# Mutating a minibinder against an *Araneus ventricosus* RNA-directed DNA polymerase

The target is this polymerase, or possibly one domain of it: MTTEDTWSVSEIQKAQLEDPDIRPILEKKLKLADRPSREEIAQESPATKRYWTLWDSLYLKDGVLYRKWESDDGRSCRWQLILPKSRIQAVLQETHDSASGGHFGVMKTLRRTREQYYWDRLHASDVVYRVQRSRNASQKLFTLIC

The starting binder has 63 residues: MEELLRKIKKAIKREKRRGYFDYEMVKEAGELDEEMLAYLKNELKNGIKIAVFEAVDEYDKKQ

Folding the sequences together gives this model.
């Protein structure tokens, strides 16, 4: 079951509006506003400012915020859903559970995630960190019980 | 002026190191193909843009 299969458009937009880092960008896009100046976003969170830096690659599709990624040669193009913070761990866990375990599973999790999603500071190291913390916590509990 | 330029150069260098670290992780995992390399290059360019913005933003707040 993919996230798109379980989430309606209105549920996704609601989740984006509830994210304080995404909401300012989404609201301005919904109003068809031009890119805010640096002064207009100066008081926003650092994460909002990082999203603002990417303004020209952010688009609305059915009222939902996406990032369009294009390779330098134009041969690759992906639409990545801007994923609210509240959903990141669940998406990574679901994606990881469908992949092979171990180190290869972590990097394949990154590959599958970037095909569908984007979030602030999405890097290979962030995915590794989040997945390794989950496995390390599970390993420590298992060791303690045994 | 010279302090700002120095801060920008440091931010770019730090972001390049992170990008190389990410590249090596993906390569060692056997997941580096043409599309993944293009993605990592794009993320590095975006990361540098963001790092420069943040360096300038922090400098302006101190002024």
């Amino acid at each position: 079951m993919t996230t798109e299969d379980t989430w309606s458009v209105s549920e996704i937009q609601k989740a984006q509006l509830e994210d304080p880092d995404i909401r300012p960008i989404l609201e301005k896009k919904l109003k068809l506003a031009d890119r805010p100046s640096r002064e207009e976003i100066a008081q926003e969170s650092p994460a909002t400012k990082r999203y603002w830096t990417l303004w020209d690659s952010l688009y609305l599709k059915d009222g939902v915020l996406y990032r369009k990624w294009e390779s330098d040669d134009g041969r690759s193009c992906r639409w990545q859903l801007i994923l609210p913070k509240s959903r990141i761990q669940a998406v990574l866990q679901e994606t990881h559970d469908s992949a092979s375990g171990g180190h290869f599973g972590v990097m394949k999790t990154l590959r599958r995630t970037r095909e569908q999603y984007y979030w602030d500071r999405l890097h290979a190291s962030d995915v590794v960190y989040r997945v390794q913390r989950s496995r390390n916590a599970s390993q420590k509990l298992f060791t303690l019980i045994c | 002026m010279e302090e700002l330029l120095r801060k920008i150069k440091k931010a770019i260098k730090r972001e390049k190191r992170r990008g190389y670290f990410d590249y090596e992780m993906v390569k060692e995992a056997g997941e580096l193909d043409e599309e993944m390399l293009a993605y990592l290059k794009n993320e590095l360019k975006n990361g540098i843009k963001i790092a420069v913005f943040e360096a300038v933003d922090e400098y302006d707040k101190k002024q």

The site is largely helical and rich in arginine. The binder's first helix lies against target Met107 and His123 to Val128, and its acidic loop meets target Arg111. Its second helix crosses the target strand bearing Arg67 and Trp69, then reaches target Arg38 and Lys49 to Leu54.

Every structure and binding outcome here is computed, and none is measured. Each mutant is made from the best design so far, called the reference, and all mutations are in the binder.

## Arg18 to Tyr, Asp33 to Lys, Phe53 to Asp

Relative to the starting reference, tyrosine in place of Arg18, lysine in place of Asp33 and aspartate in place of Phe53 make the predicted interaction far weaker. Originally, Arg18 hydrogen-bonds to target His123, Asp33 pairs with target Arg111, and Phe53 rests against target Arg38, Lys49 and Trp52. The mutant cannot be placed reliably, and no single mutation can be blamed.

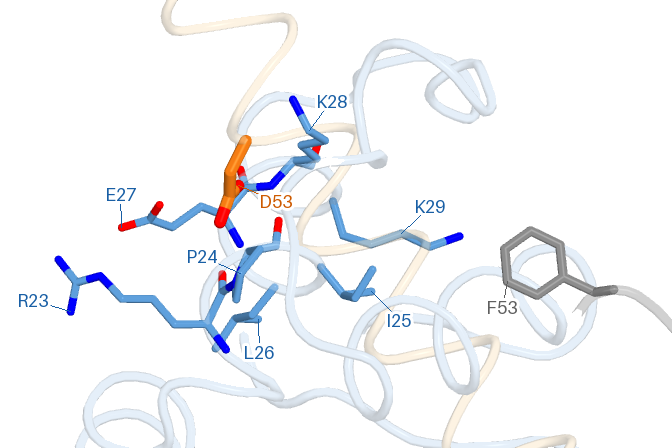
Aspartate (orange) in place of Phe53 (gray), with the mutant laid onto the reference pose and target Arg23 to Lys29 in blue. In every panel, a dashed line is a polar contact in that particular model; the discussion ignores those that don't recur across predictions.

## Phe53 to Ile

With isoleucine in place of Phe53, the target is predicted to be engaged far worse than by the reference. Again no dependable pose emerges. Hydrophobicity alone seems insufficient: a flat ring probably fits better against target Trp52 and the aliphatic stems of target Arg38 and Lys49.

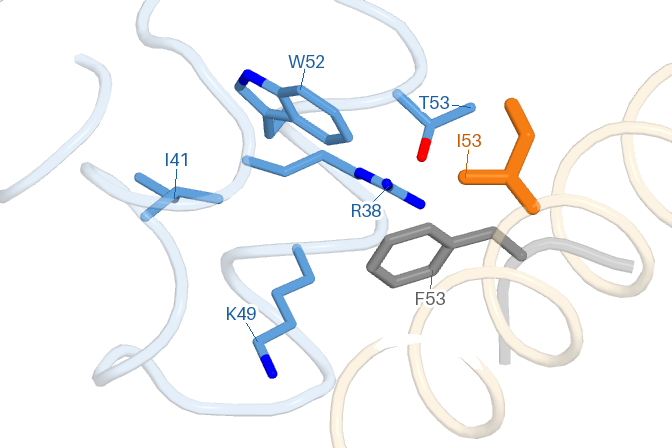
Isoleucine in place of Phe53, with target Arg38, Lys49 and Trp52.

## Asp22 to Val

Valine in place of Asp22 makes predicted binding weaker. Aspartate touches target Ala124 and hydrogen-bonds to target Ser125, whereas valine only grazes target His123. Binder Arg18 also loses that histidine, suggesting that a polar residue here helps seat the first helix.

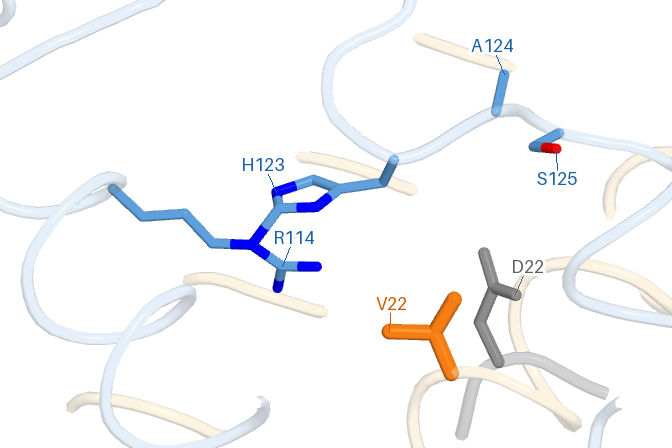
Valine in place of Asp22, with target His123, Ala124 and Ser125.

## Asn42 to Trp

With tryptophan in place of Asn42, the binder's modelled hold tightens. Asparagine hydrogen-bonds to target Arg67 and touches target Trp69. The indole gives up that bond but spreads over target Arg67, Lys68 and Trp69, and covering more of the strand probably repays the loss. Binder Asp22 also gains a salt bridge to target Arg114, and binder Tyr39 a hydrogen bond to target Gln80. This mutant becomes the reference.

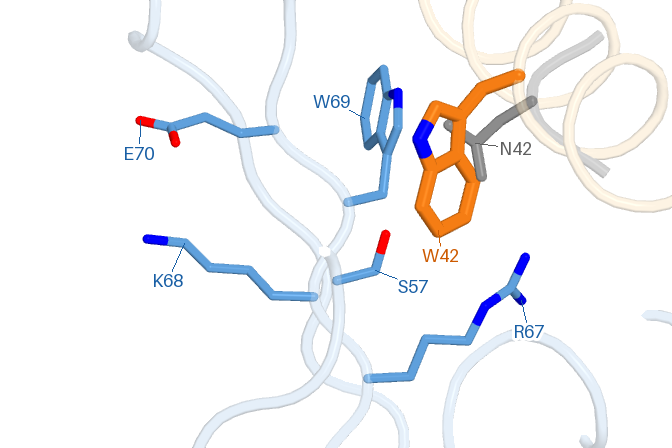
Tryptophan in place of Asn42, with target Arg67, Lys68 and Trp69.

## Glu31 to Leu

With leucine in place of Glu31, the target is expected to be bound worse than by the reference. Leucine still touches target Arg111 and adds target Met107, but cannot make glutamate's salt bridge to the arginine. The nonpolar contact apparently does not compensate.

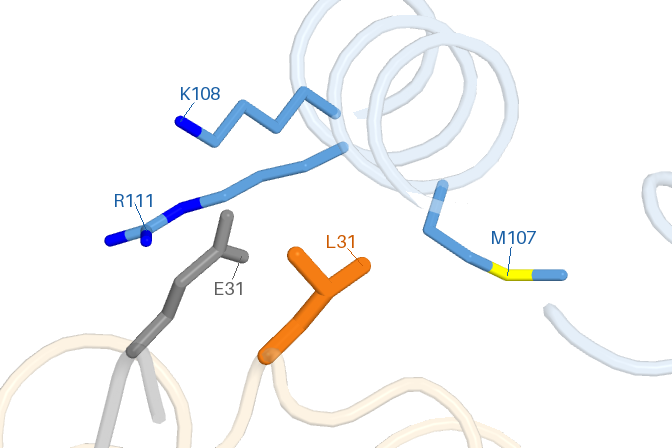
Leucine in place of Glu31, with target Met107, Lys108 and Arg111.

## Phe21 to Arg, Glu35 to Phe, Trp42 to Gln

Relative to the reference, arginine in place of Phe21, phenylalanine in place of Glu35 and glutamine in place of Trp42 make the computed interaction far weaker. Position 21 has no lasting contact either way. Phe35 touches target Arg78 but forfeits the salt bridge to it. Gln42 trades broad packing for hydrogen bonds to target Trp69, Asp72 and the Glu70 backbone. Either exchange could be costly, but their effects cannot be separated.

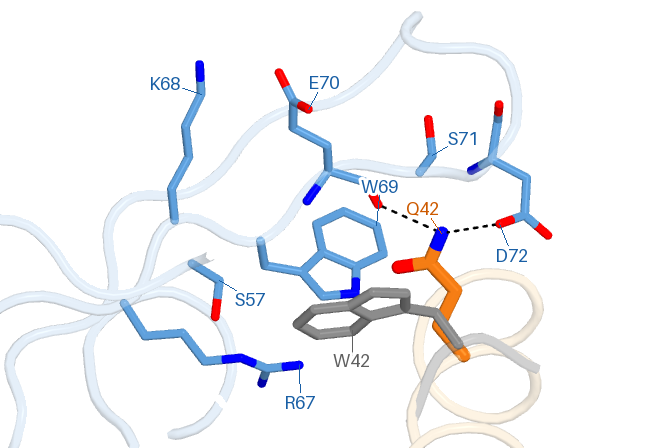
Glutamine in place of Trp42, with target Arg67 to Asp72.

## Val26 to Tyr

With tyrosine in place of Val26, the target is predicted to be engaged better than by the reference. Valine makes no persistent contact. Tyrosine reaches target Met107, Leu110, Arg111 and Ala124 and hydrogen-bonds to target Arg114. A large ring with a polar tip plausibly suits this partly greasy, partly charged patch. Tyr26 joins Trp42 in the reference.

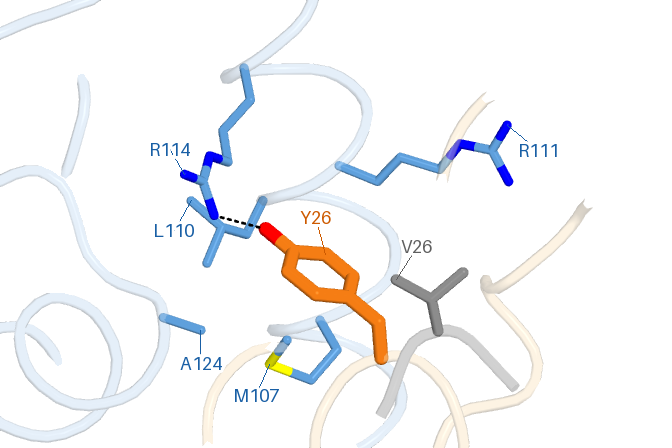
Tyrosine in place of Val26, with target Met107, Leu110, Arg111 and Arg114.

## Asn46 to Asp

Aspartate in place of Asn46 makes modelled binding weaker. It keeps the contact with target Leu54 and adds a salt bridge to target Arg67, but binder Asp22 and Met25 lose contacts around target Ala124. The local contacts do not explain the decline, and a new salt bridge evidently guarantees nothing.

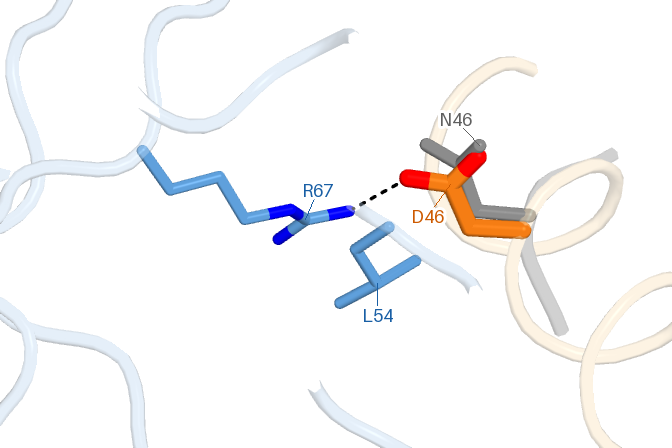
Aspartate in place of Asn46, with target Leu54 and Arg67.

## Glu54 to Trp

With tryptophan in place of Glu54, the predicted hold loosens greatly. Glutamate forms salt bridges with target Arg50 and Arg121, while tryptophan only leans on target Lys49. Losing the charge pairing is the likely cost.

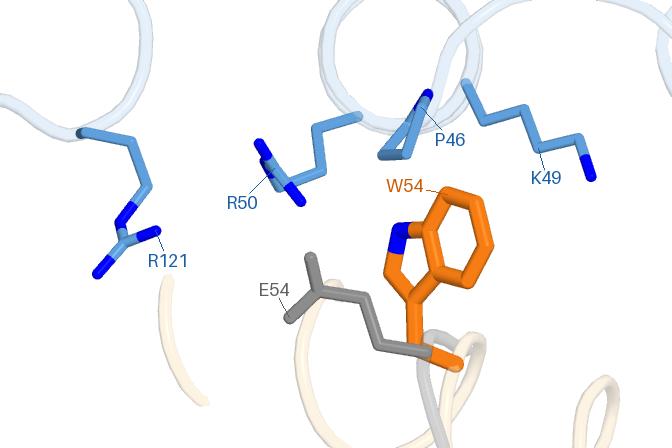
Tryptophan in place of Glu54, with target Lys49, Arg50 and Arg121.

## Glu31 to Asn

With asparagine in place of Glu31, the target is expected to be bound worse than by the reference. Asparagine hydrogen-bonds to the backbone of target Met107, but the salt bridge to target Arg111 disappears, as does binder Tyr26's hydrogen bond to target Arg114. Both neutral replacements fall short, suggesting that the charge matters.

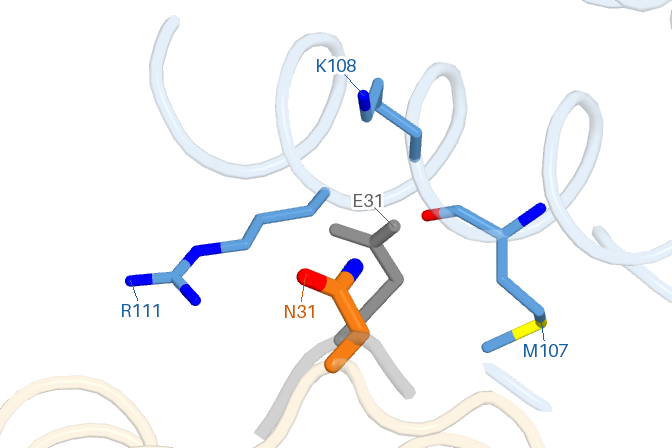
Asparagine in place of Glu31, with target Met107, Lys108 and Arg111.

## Asp22 to Glu, Glu28 to Leu, Asp57 to Glu

Relative to the reference, glutamate in place of Asp22, leucine in place of Glu28 and glutamate in place of Asp57 make the predicted interaction stronger. The contacts offer no clear reason. Glu22 retains the links to target Arg114 and Ala124, position 28 still only brushes target Phe104, and Glu57 keeps the salt bridge to target Lys49 but loses that to target Arg38. All three mutations are carried forward, with none individually credited.

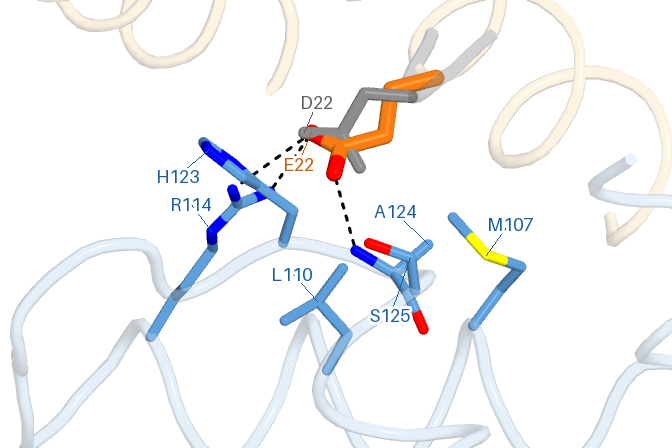
Glutamate in place of Asp22, with target Arg114 and Ala124.

## Tyr26 to Ile, Glu54 to Ala, Glu57 to Asp

With isoleucine in place of Tyr26, alanine in place of Glu54 and aspartate in place of Glu57, modelled engagement is far worse than the reference's. Asp57 still pairs with target Lys49, but neither Ile26 nor Ala54 maintains contact. The missing tyrosine packing and Glu54 salt bridges probably both contribute.

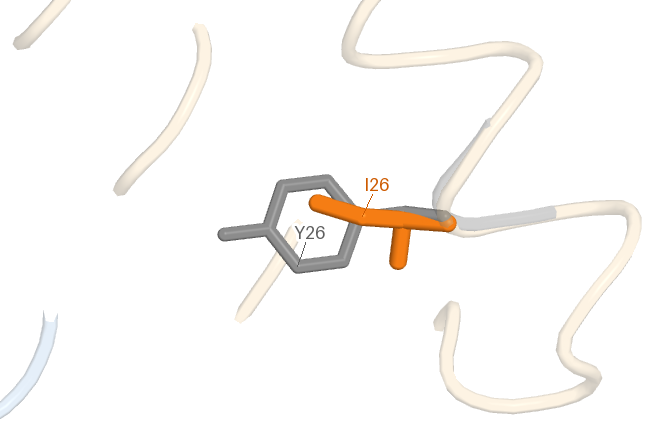
Isoleucine in place of Tyr26, with the reference binder laid onto the new pose and no target residue near enough to draw.

## Ile50 to Leu

Leucine in place of Ile50 makes computed binding far weaker. Both isomers touch target Arg50, Thr53 and Leu54, so local contacts leave this unexplained. Distant binder Glu22 loses target Ala124, hinting that different branching shifts how the binder sits.

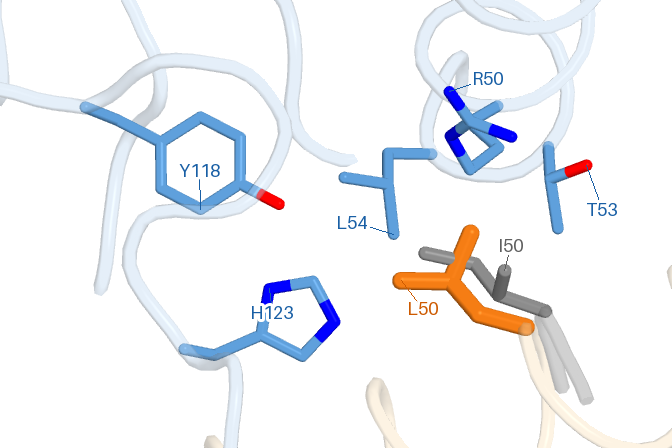
Leucine in place of Ile50, with target Arg50, Thr53 and Leu54.

## Tyr26 to Met, Asp33 to Glu, Met36 to Asn

With methionine in place of Tyr26, glutamate in place of Asp33 and asparagine in place of Met36, the predicted hold loosens. All three original residues contact target Arg111. Now Met26 scarcely reaches it, Glu33 lacks the salt bridge, and Asn36 hydrogen-bonds to target Arg78 instead. This shared retreat may explain the loss.

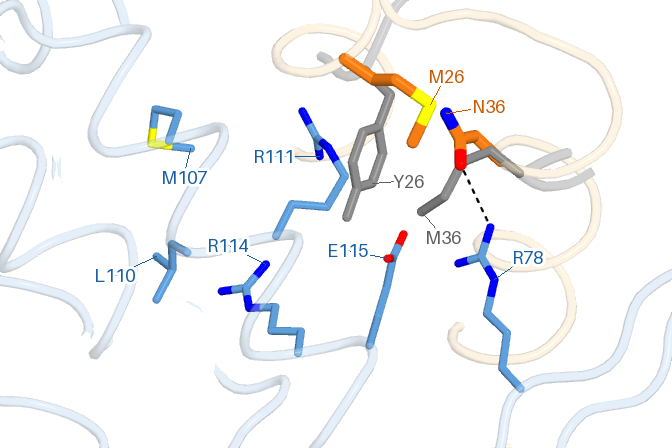
Methionine in place of Tyr26 and asparagine in place of Met36, with target Arg78, Arg111 and Arg114.

## Glu43 to Leu

With leucine in place of Glu43, the target is expected to be bound far worse than by the reference. Glutamate forms a salt bridge with target Arg67, which leucine cannot do. That pair is probably important, although the mutant's placement is too uncertain to interpret.

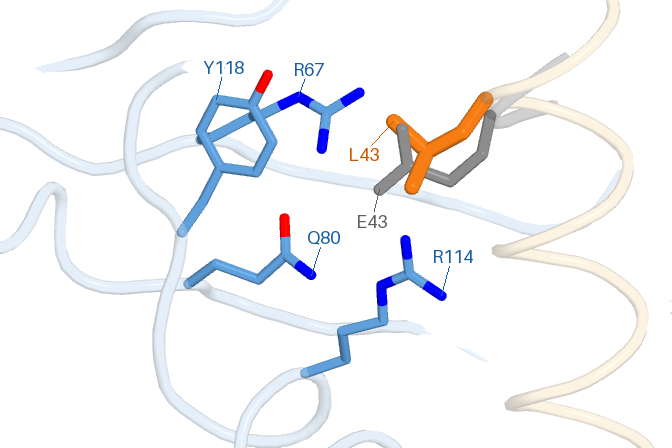
Leucine in place of Glu43, laid onto the reference pose, with target Arg67, Gln80 and Arg114.

## Trp42 to Asp

Relative to the reference, aspartate in place of Trp42 makes the modelled interaction far weaker. Aspartate pairs with target Arg67 and still touches target Trp69, but the packing across target Arg67 and Lys68 is gone. This position appears to reward surface coverage over charge.

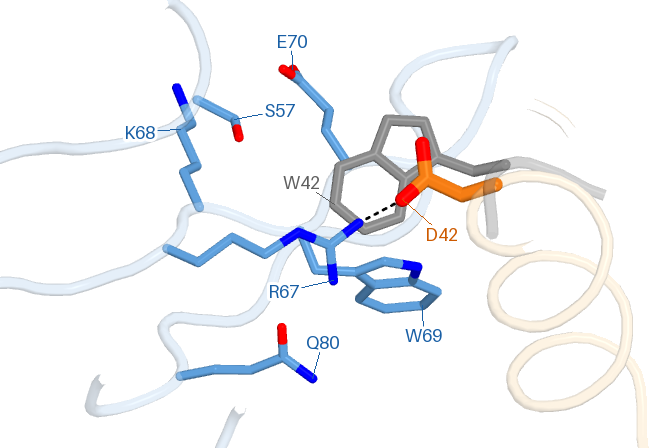
Aspartate in place of Trp42, with target Arg67, Lys68 and Trp69.

## Ile50 to Val

With valine in place of Ile50, the target is predicted to be engaged about as well as by the reference. Valine keeps the contacts with target Arg50, Thr53 and Leu54. Like isoleucine and unlike leucine, it branches at the beta carbon, which may be the shape that fits. The reference keeps Ile50.

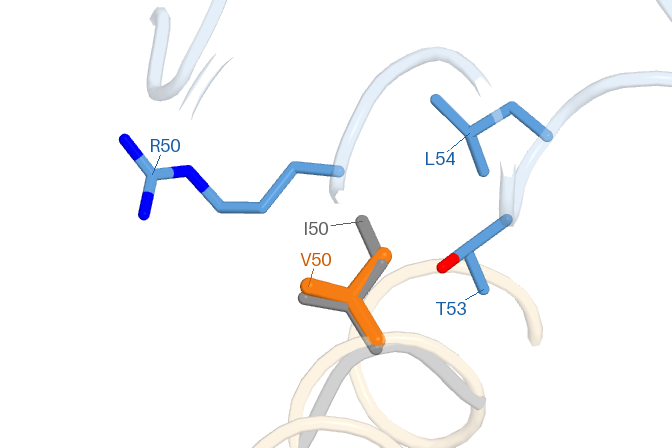
Valine in place of Ile50, with target Arg50, Thr53 and Leu54.

## Ile50 to Arg

Arginine in place of Ile50 makes predicted binding far weaker. It loses target Thr53 and Leu54 and touches only target Arg50. Reduced packing and neighboring positive charges are both plausible causes.

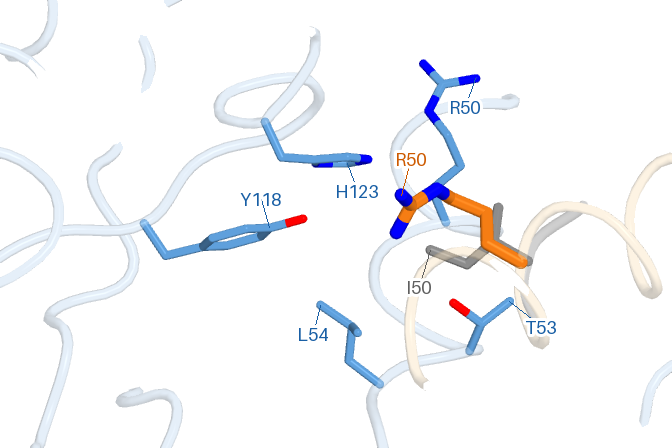
Arginine in place of Ile50, with target Arg50, Thr53 and Leu54.

## Glu31 to Arg, Glu54 to Gly, Glu57 to Ser

With arginine in place of Glu31, glycine in place of Glu54 and serine in place of Glu57, the computed hold loosens greatly. The original acids face basic target residues, including Arg111, Arg50 and Lys49 respectively. Charge complementarity probably suffers, and glycine may destabilize the helix, but there is no trustworthy pose to inspect.

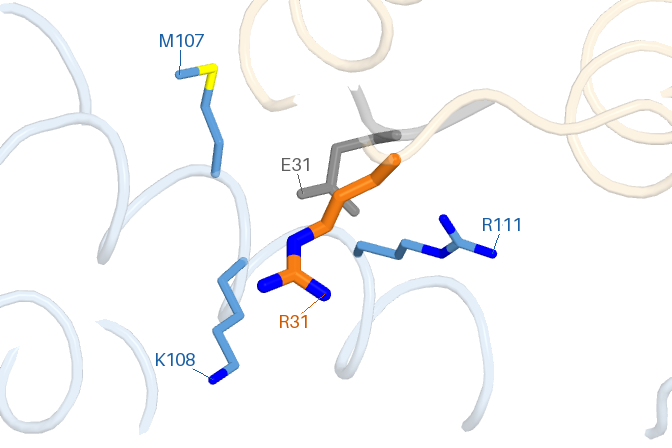
Arginine in place of Glu31, with target Met107, Lys108 and Arg111.

## What this target wants

The best design carries Glu22, Tyr26, Leu28, Trp42 and Glu57, and is predicted to bind far better than the start: MEELLRKIKKAIKREKRRGYFEYEMYKLAGELDEEMLAYLKWELKNGIKIAVFEAVEEYDKKQ

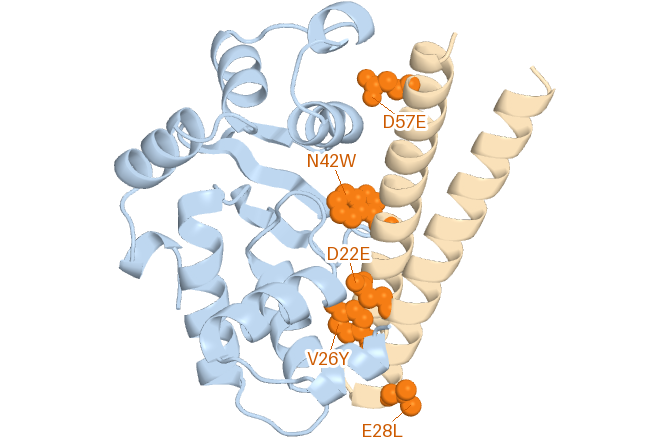
The final complex, with the target pale blue, the binder pale orange and side chains differing from the start as orange spheres.

The predictions favor three aromatic anchors on the binder: Tyr26 against the target helix around Arg111, Trp42 across target Arg67 to Trp69, and Phe53 beside target Trp52. At binder position 50, they favor a beta-branched hydrophobic residue, isoleucine or valine.

Around these anchors, they favor acids facing the basic surface, most clearly binder Glu43 at target Arg67 and binder Glu54 at target Arg50 and Arg121. Acids also appear preferable at binder positions 22 and 31.

The predictions argue against shrinking the aromatics, neutralizing these acids, or putting leucine or arginine at position 50. Extra acids are no general remedy: aspartate at binder position 42 or 46 gains a salt bridge yet weakens predicted binding.